# Tuning a minibinder against a UBC core domain from Stentor coeruleus

The surface we set out from was a stretch of helix, and the loop that follows it, on a UBC core domain-containing protein from Stentor coeruleus. A helical minibinder of 70 residues covered it. All structures and effects here came from a prediction model, and real binding may differ.

Target sequence: MQGRLNKELADLSSNPPDNCTVSIVDNDITRWRVDINGPAGTPYEGGHFVLSLTLPAQYPFKPPEAQFVTKIYHPNVLKDSGEICKDMYQTGWGPVKNIRWIIELILSFLINPAPEHSVEADISRQMIENHDAYVATARQWVNQYAR

Starting binder: QLPPAIRRPLRRFLRRVLRRGRFTFAQASRFARRARSSRFRRLLWRFFRLYLRTGDLRRSARIFARRYLQ

Here is the predicted structure of the unmutated complex.
């Protein structure tokens, strides 16, 4: 596990996905931090978000747990815990998938929310039925929690 | 069925991605920035996520084409 994680960290440090940087917490290779700049053209633009990845002892045979530390108003993220819909990234998990895979998947949902993976029915409904209200609230949360 | 204004660029996009043999997040972002419609951008990101799930670019393109182009 540790040799694989050191390689993954080196790769992500030298070539991170757009809008983010990756680091470990307290020199604990099982606790990862992703600092995400809200993508341009989204309600999250101008926000700074912290994503936490906690790796189980059985990584990569069992998936990480992914959670936003920074509060975010998003249909695919539980607003009270920051937990991301587990079905998005844990179903069908296998050892060929890696930390980059999870980060890129989460960035794609941040840019393009997926109502089929909604964990916040009211946010998802608002996004569909009153998109301007969804955008306004998401931006309000950026100003309040992500600046 | 998608209108020709969406179907034609989607078909071109799939051909280009298959010719390159890879589809990265950086490429998806570049295509999305050049996209002229929000509908095409949404389909592009749906394709990216399908590819992440399958790990197989040709299979993903086939599934996507069957669903949206036929």
């Amino acid at each position: 596990m540790q040799g694989r994680l050191n390689k993954e960290l080196a790769d992500l440090s030298s070539n991170p996905p757009d809008n983010c940087t990756v680091s470990i917490v307290d020199n604990d290779i099982t606790r990862w931090r992703v600092d995400i700049n809200g993508p341009a053209g989204t309600p999250y633009e101008g926000g700074h978000f912290v994503l936490s990845l906690t790796l189980p002892a059985q990584y990569p045979f069992k998936p990480p747990e992914a959670q936003f530390v920074t509060k975010i108003y998003h249909p695919n993220v539980l607003k009270d815990s920051g937990e991301i819909c587990k079905d998005m990234y844990q179903t069908g998990w296998g050892p060929v998938k890696n930390i980059r895979w999870i980060i890129e998947l989460i960035l794609s949902f941040l840019i393009n929310p997926a109502p089929e993976h909604s964990v916040e029915a009211d946010i998802s409904r608002q996004m569909i039925e009153n998109h301007d209200a969804y955008v306004a609230t998401a931006r309000q949360w950026v100003n309040q929690y992500a600046r | 069925q998608l209108p020709p204004a969406i179907r034609r660029p989607l078909r071109r996009f799939l051909r280009r991605v298959l010719r390159r043999g890879r589809f990265t997040f950086a490429q998806a972002s570049r295509f999305a920035r050049r996209a002229r419609s929000s509908r095409f951008r949404r389909l592009l990101w749906r394709f990216f996520r399908l590819y992440l799930r399958t790990g197989d670019l040709r299979r993903s393109a086939r599934i996507f084409a069957r669903r949206y182009l036929q």

The target's helix presented W101, E104, L105, L107, S108, F109 and I111, and its loop added N112 and E116. The binder met them with F25 from its second helix and W45, R46, F48, R49 and L52 from its third. Each variant was built on the best design so far, the incumbent, and compared with it. Mutations always refer to the binder.

## 1. F25N

F25N came out far behind in the prediction. The phenylalanine had rested against target E104, L107 and I111, and with asparagine the binder had no reliable placement. A small polar amide was probably a poor cover for this largely hydrophobic patch.

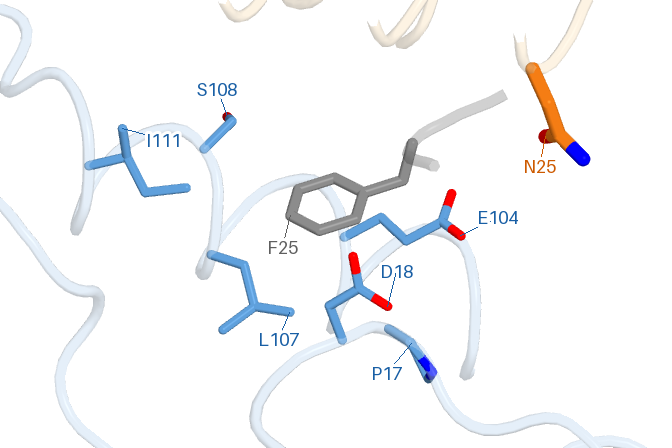
F25N laid onto the incumbent's pose near target E104, L107 and I111, with the old side chain gray, the new one orange and target residues blue. Dashes in these pictures mark polar contacts in a single prediction; some don't hold up in repeat predictions, and the text doesn't count them.

## 2. R49F

R49F was predicted to be strongly deleterious. R49 had done two jobs, packing against target L105, S108 and F109 while hydrogen bonding to the backbone and side chains of S108 and N112. Phenylalanine offers bulk but cannot donate those bonds, which may be why the docking became uncertain.

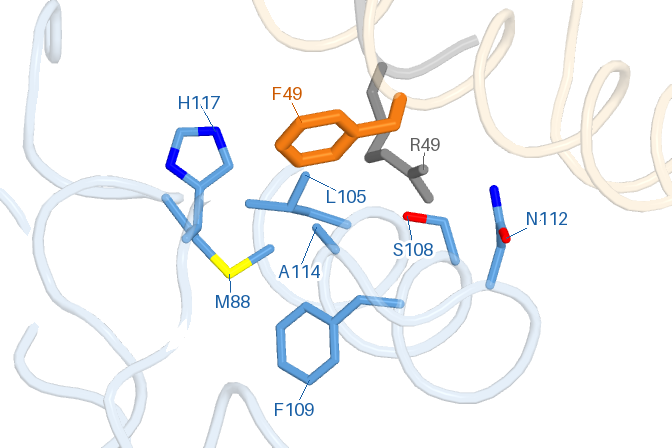
R49F beside target L105, S108, F109 and N112.

## 3. S29Q/F48L/R49I

With S29Q/F48L/R49I, the modelled interaction got much weaker. S29 had only grazed target D18, whereas F48 had lain against E104 and S108. The variant gave up both that ring and the hydrogen bonding of R49, and no clear binding mode remained. The blame could not be divided among the mutations.

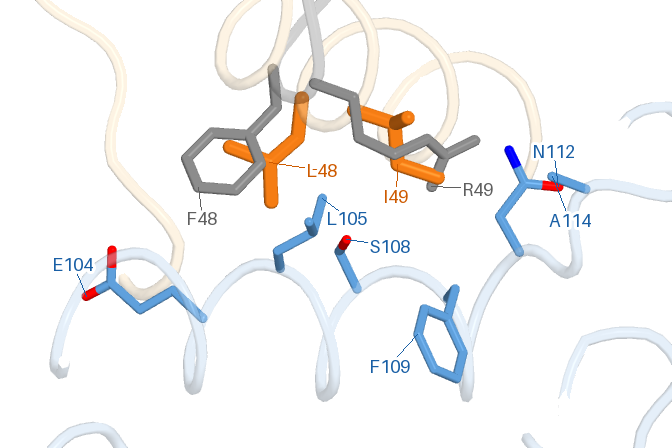
F48L and R49I near target E104, L105, S108 and N112.

## 4. Q1S

Q1S was predicted to be neutral. Neither glutamine nor serine kept a lasting contact with the target from the binder's N-terminal loop, so the exchange had little to act on. The starting design remained the incumbent.

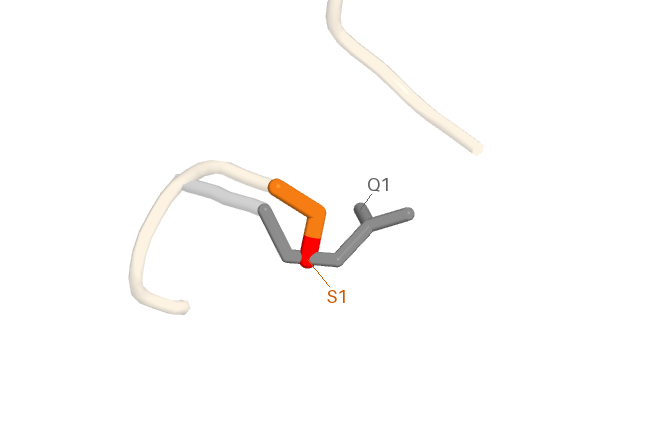
Q1S, with no target residue close enough to draw.

## 5. R42K/R49Y/L52V

R42K/R49Y/L52V was expected to be a far weaker binder. R42 had merely brushed target N112, but L52 had packed on W101 and L105 and shared a backbone hydrogen bond with W101. Valine is shorter and less suited to a helix, and tyrosine cannot reproduce arginine's array of donors. Either could have contributed to the ill-defined complex.

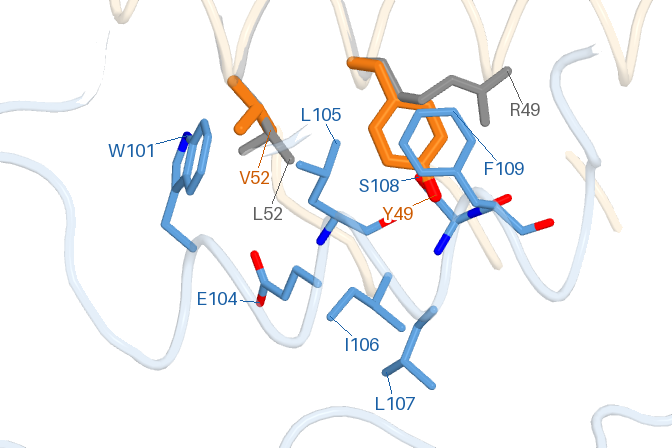
R49Y and L52V laid onto the incumbent's pose near target W101, L105, S108 and F109.

## 6. W45M

W45M came out behind in the prediction. The tryptophan had spread over target S108, I111 and N112, where the helix gives way to the loop. Methionine is also hydrophobic, yet the pose was no longer dependable, suggesting that the broad, rigid face of the indole mattered.

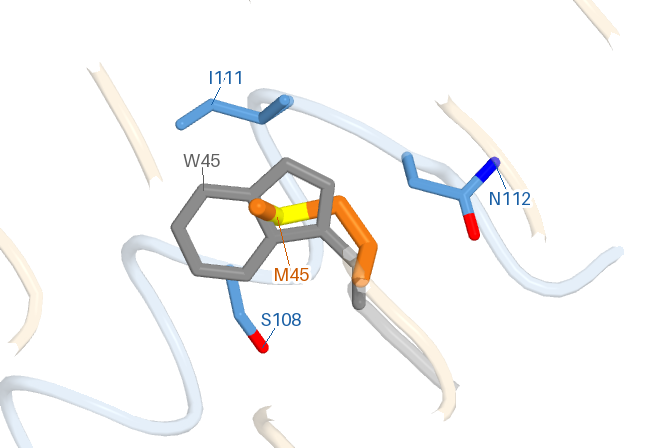
W45M beside target S108, I111 and N112.

## 7. F25A/R42G/R46L

F25A/R42G/R46L was predicted to be severely damaging. It removed the ring lying on target L107 and I111, put a flexible glycine into the third helix, and took away the charge that R46 had used in a salt bridge with target E116. Any of these might explain why the binder found no settled position.

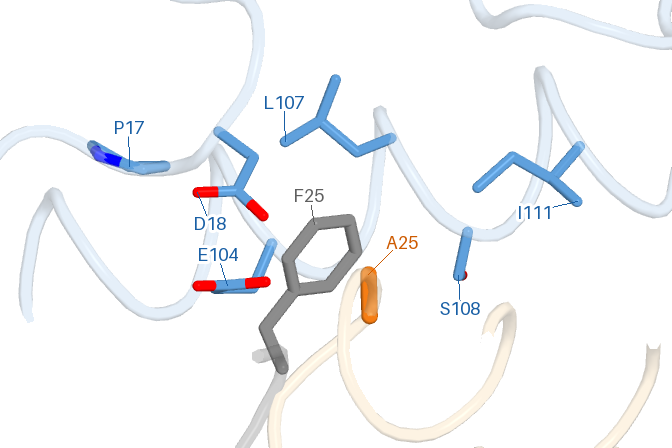
F25A near target E104, L107 and I111.

## 8. R49K

R49K weakened the modelled interaction, though less than phenylalanine had. Lysine kept the positive charge and a long aliphatic stem, but the placement still became doubtful. Target S108 and N112 apparently needed more than charge: arginine's flat guanidinium can donate hydrogen bonds over a wider span than lysine's amine.

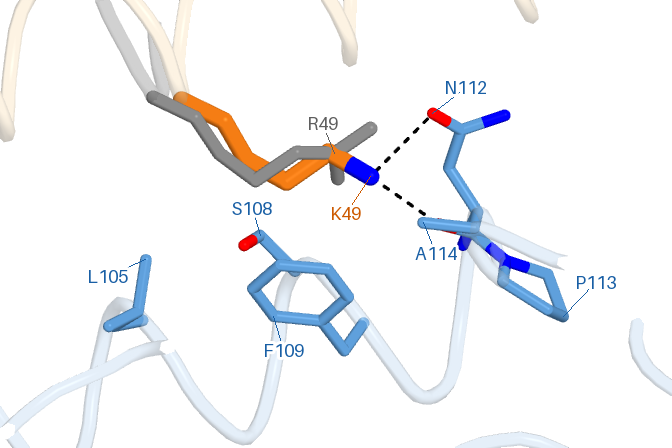
R49K beside target L105, S108, F109 and N112.

## 9. R42A/R46D/L52F

R42A/R46D/L52F fell far behind in the prediction. Aspartate put a negative charge where R46 had paired with target E116, and phenylalanine brought a larger ring to the spot where L52 had met W101 and L105. Repulsion and crowding were both plausible, but without a trustworthy pose or single mutations neither could be confirmed.

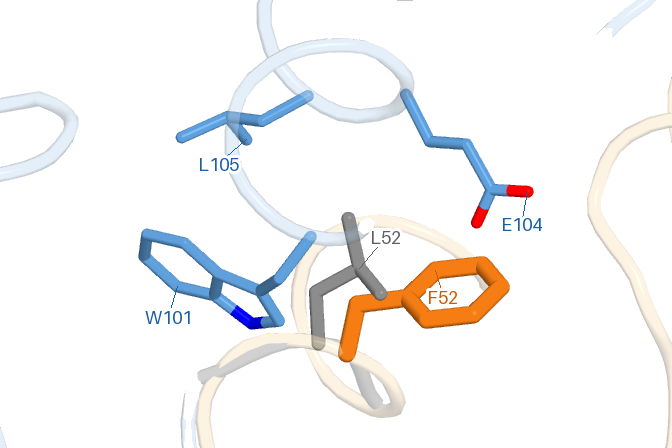
L52F laid onto the incumbent's pose near target W101, E104 and L105.

## 10. F25M/R42N/R49Y

For F25M/R42N/R49Y, the prediction was a much weaker binder. The ring facing target L107 and I111 became a flexible chain, and both arginines near target N112 were replaced. No convincing arrangement emerged. Losing R49 could have sufficed, judging by the single mutations there, so we learned little about the other two changes.

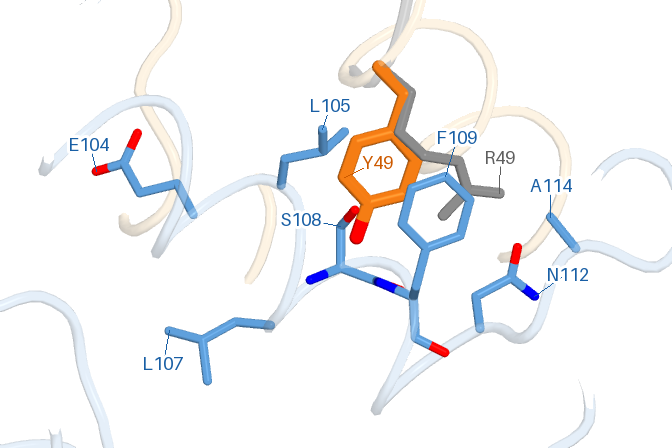
R49Y laid onto the incumbent's pose near target L105, S108, F109 and N112.

## 11. F25Y/R42E/R49E

F25Y/R42E/R49E was predicted to be highly deleterious, with the binder's position left unresolved. Glutamate at 49 would offer an acceptor to target backbone carbonyls that need a donor. The new negative charges also approached a surface bearing E104 and E116, while the effect of the tyrosine could not be separated out.

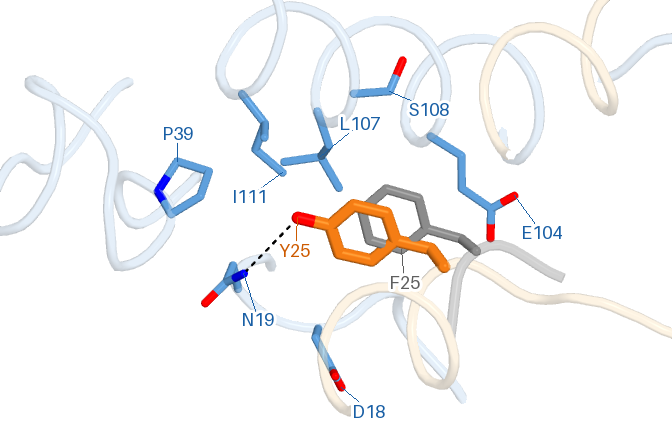
F25Y near target D18, E104, L107 and I111.

## 12. A28M

A28M was expected to be a weaker binder. A28, in the second helix, had no persistent target contact, so lost contacts did not explain why the docking turned unreliable. The longer methionine may have disturbed the binder's own packing.

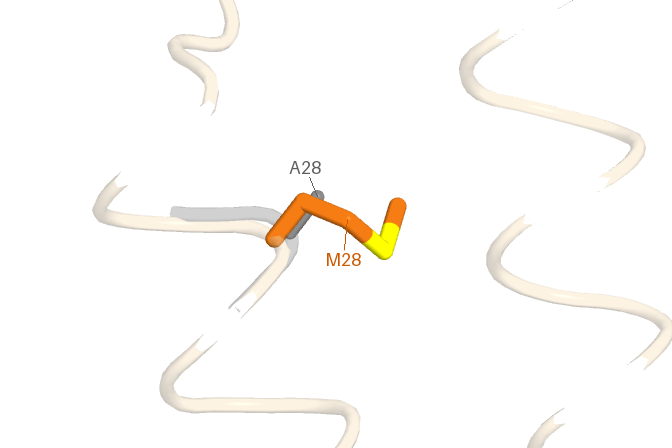
A28M, with no target residue within drawing range.

## 13. R42N

R42N came out far ahead in the prediction and became the incumbent. Where arginine had only skimmed target N112, asparagine formed a hydrogen bond with it. A short amide can both donate and accept, and has less flexibility to lose on binding, which probably suited this close polar partner. The same mutation had been present in variant 10, where its companions evidently masked any benefit.

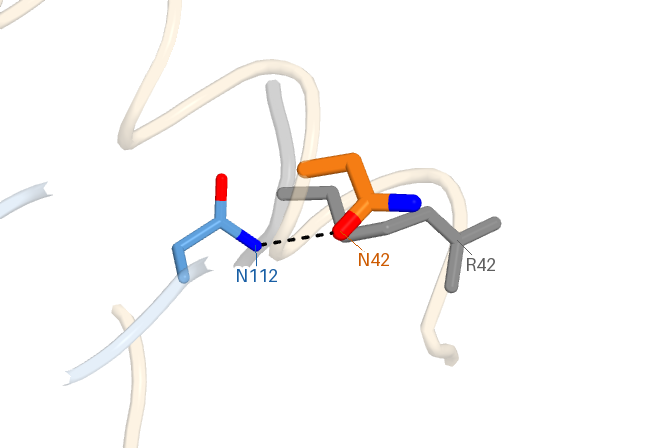
R42N beside target N112.

## 14. F25Y

F25Y, now alone on the R42N background, made the modelled interaction far weaker. Tyrosine still lay against target E104, L107 and I111, just as phenylalanine had, so the contacts did not account for the drop. One possibility was that the added hydroxyl was partly buried without a partner. We kept F25.

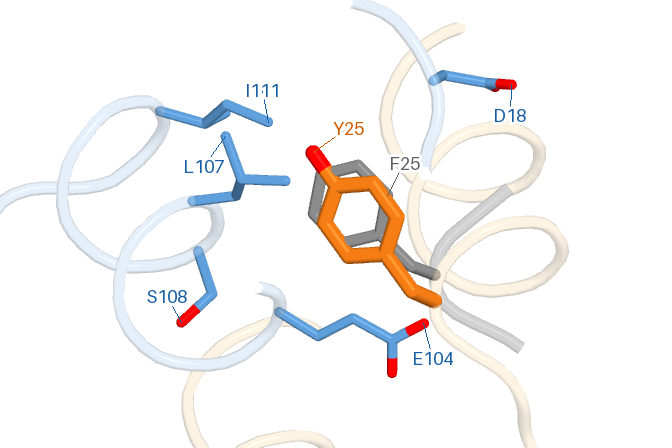
F25Y against target E104, L107 and I111.

## 15. R53I

R53I was predicted to be beneficial, and it joined R42N in the incumbent. R53 had made only glancing contact with target K97 and W101, whereas isoleucine settled against target G92. Glycine leaves the backbone exposed, and a compact hydrophobic group could plausibly sit close to it. Removing a positive charge near K97 may also have helped.

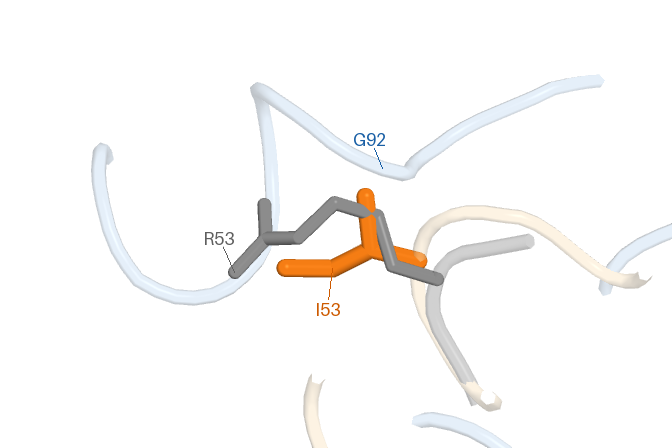
R53I beside target G92.

## 16. F48D/L52Y/I53T

F48D/L52Y/I53T was predicted to be very damaging. Aspartate replaced a ring with a negative charge next to target E104, tyrosine enlarged the residue facing W101 and L105, and threonine made the contact with G92 more polar. The complex lost its definite geometry, probably because this hydrophobic stretch was disrupted, though no one mutation could be singled out.

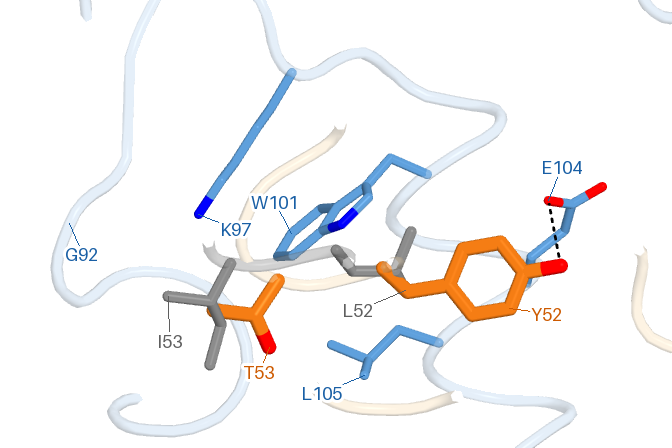
L52Y and I53T near target G92, K97, W101 and L105.

## 17. R49L

R49L left the binder far behind the incumbent in the prediction. Leucine might have seemed a match for target L105 and F109, but it had no means of hydrogen bonding to S108 and N112. Even with N42 and I53 present, no secure pose was found, again suggesting that hydrophobic packing alone was insufficient here.

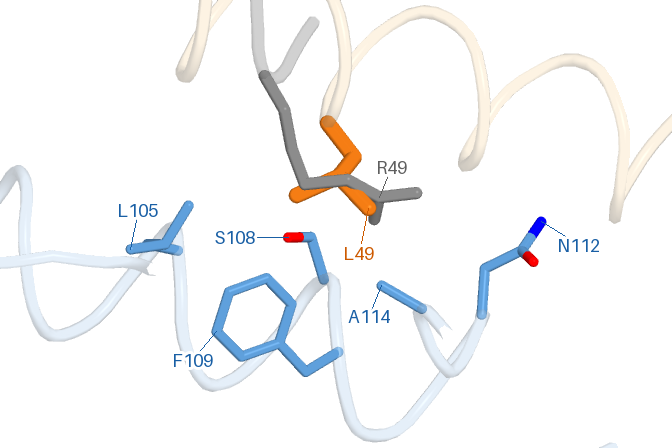
R49L near target L105, S108, F109 and N112.

## 18. F48Y

F48Y was predicted to be tolerated, with no clear gain. Tyrosine stayed against target S108 and exchanged packing on E104 for a hydrogen bond to it, while binder F25 picked up a contact with target D18. The new bond may only have repaid the cost of taking polar groups out of water. The incumbent kept F48.

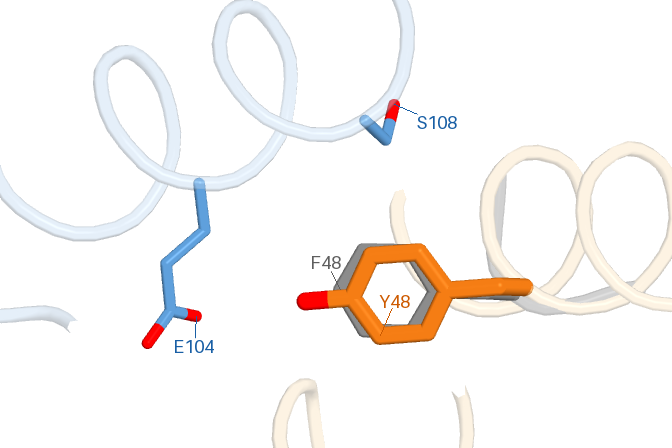
F48Y beside target E104 and S108.

## 19. P9A/L10F/S60A

P9A/L10F/S60A came out ahead in the prediction and was carried forward. Positions 9 and 10 lay in the first helix and 60 in the fourth, and none held a steady target contact before or after. The gain was therefore presumably indirect. Alanine favors a helix more than proline or serine does, and phenylalanine may have improved internal packing, but no mutation could be credited individually.

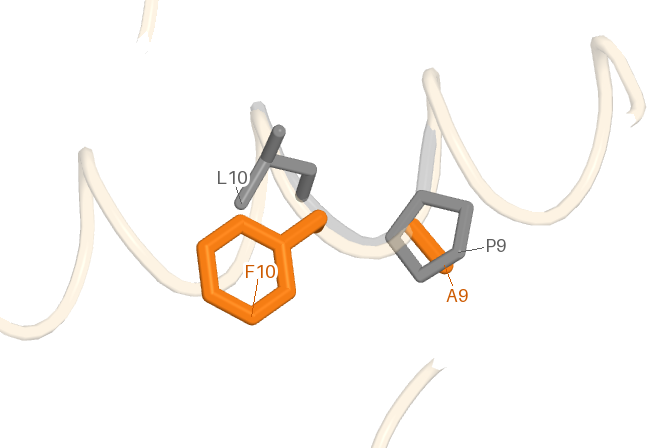
P9A and L10F, with no target residue near enough to show.

## The resulting design

The best design overall was P9A/L10F/R42N/R53I/S60A. It had a confidently modelled interface and was expected to be a much stronger binder than the start.

Final binder: QLPPAIRRAFRRFLRRVLRRGRFTFAQASRFARRARSSRFRNLLWRFFRLYLITGDLRRAARIFARRYLQ

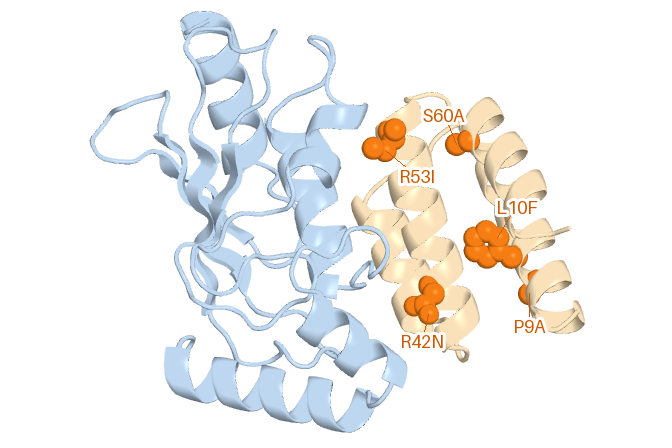
The whole final complex, with the target pale blue, the binder pale orange and side chains that differ from the start as orange spheres.

## What this target asked of a binder

The predictions favored aromatic cover along the target's helix. Binder position 25 preferred phenylalanine against target E104, L107 and I111, with asparagine and even tyrosine faring much worse. Position 45 preferred tryptophan to methionine over S108, I111 and N112. Position 48, beside E104 and S108, accepted either phenylalanine or tyrosine.

Among the polar contacts, they favored arginine at 49, which combined packing with hydrogen bonds to the target's backbone at S108 and N112. Every variant that replaced it fell behind, including the one with lysine. R46 paired with target E116 and L52 lay on W101 and L105. Both looked worth keeping, although they were only ever changed alongside other residues.

At the edges, the predictions favored replacing loosely engaged arginines with shorter residues matched to their neighbors: asparagine at 42 for target N112, and isoleucine at 53 for target G92. Away from the interface, they favored A9, F10 and A60 as a set. They argued against methionine at 28, against giving up the ring at 25 or 45 or the guanidinium at 49, and, more tentatively, against acidic residues facing target E104 and E116.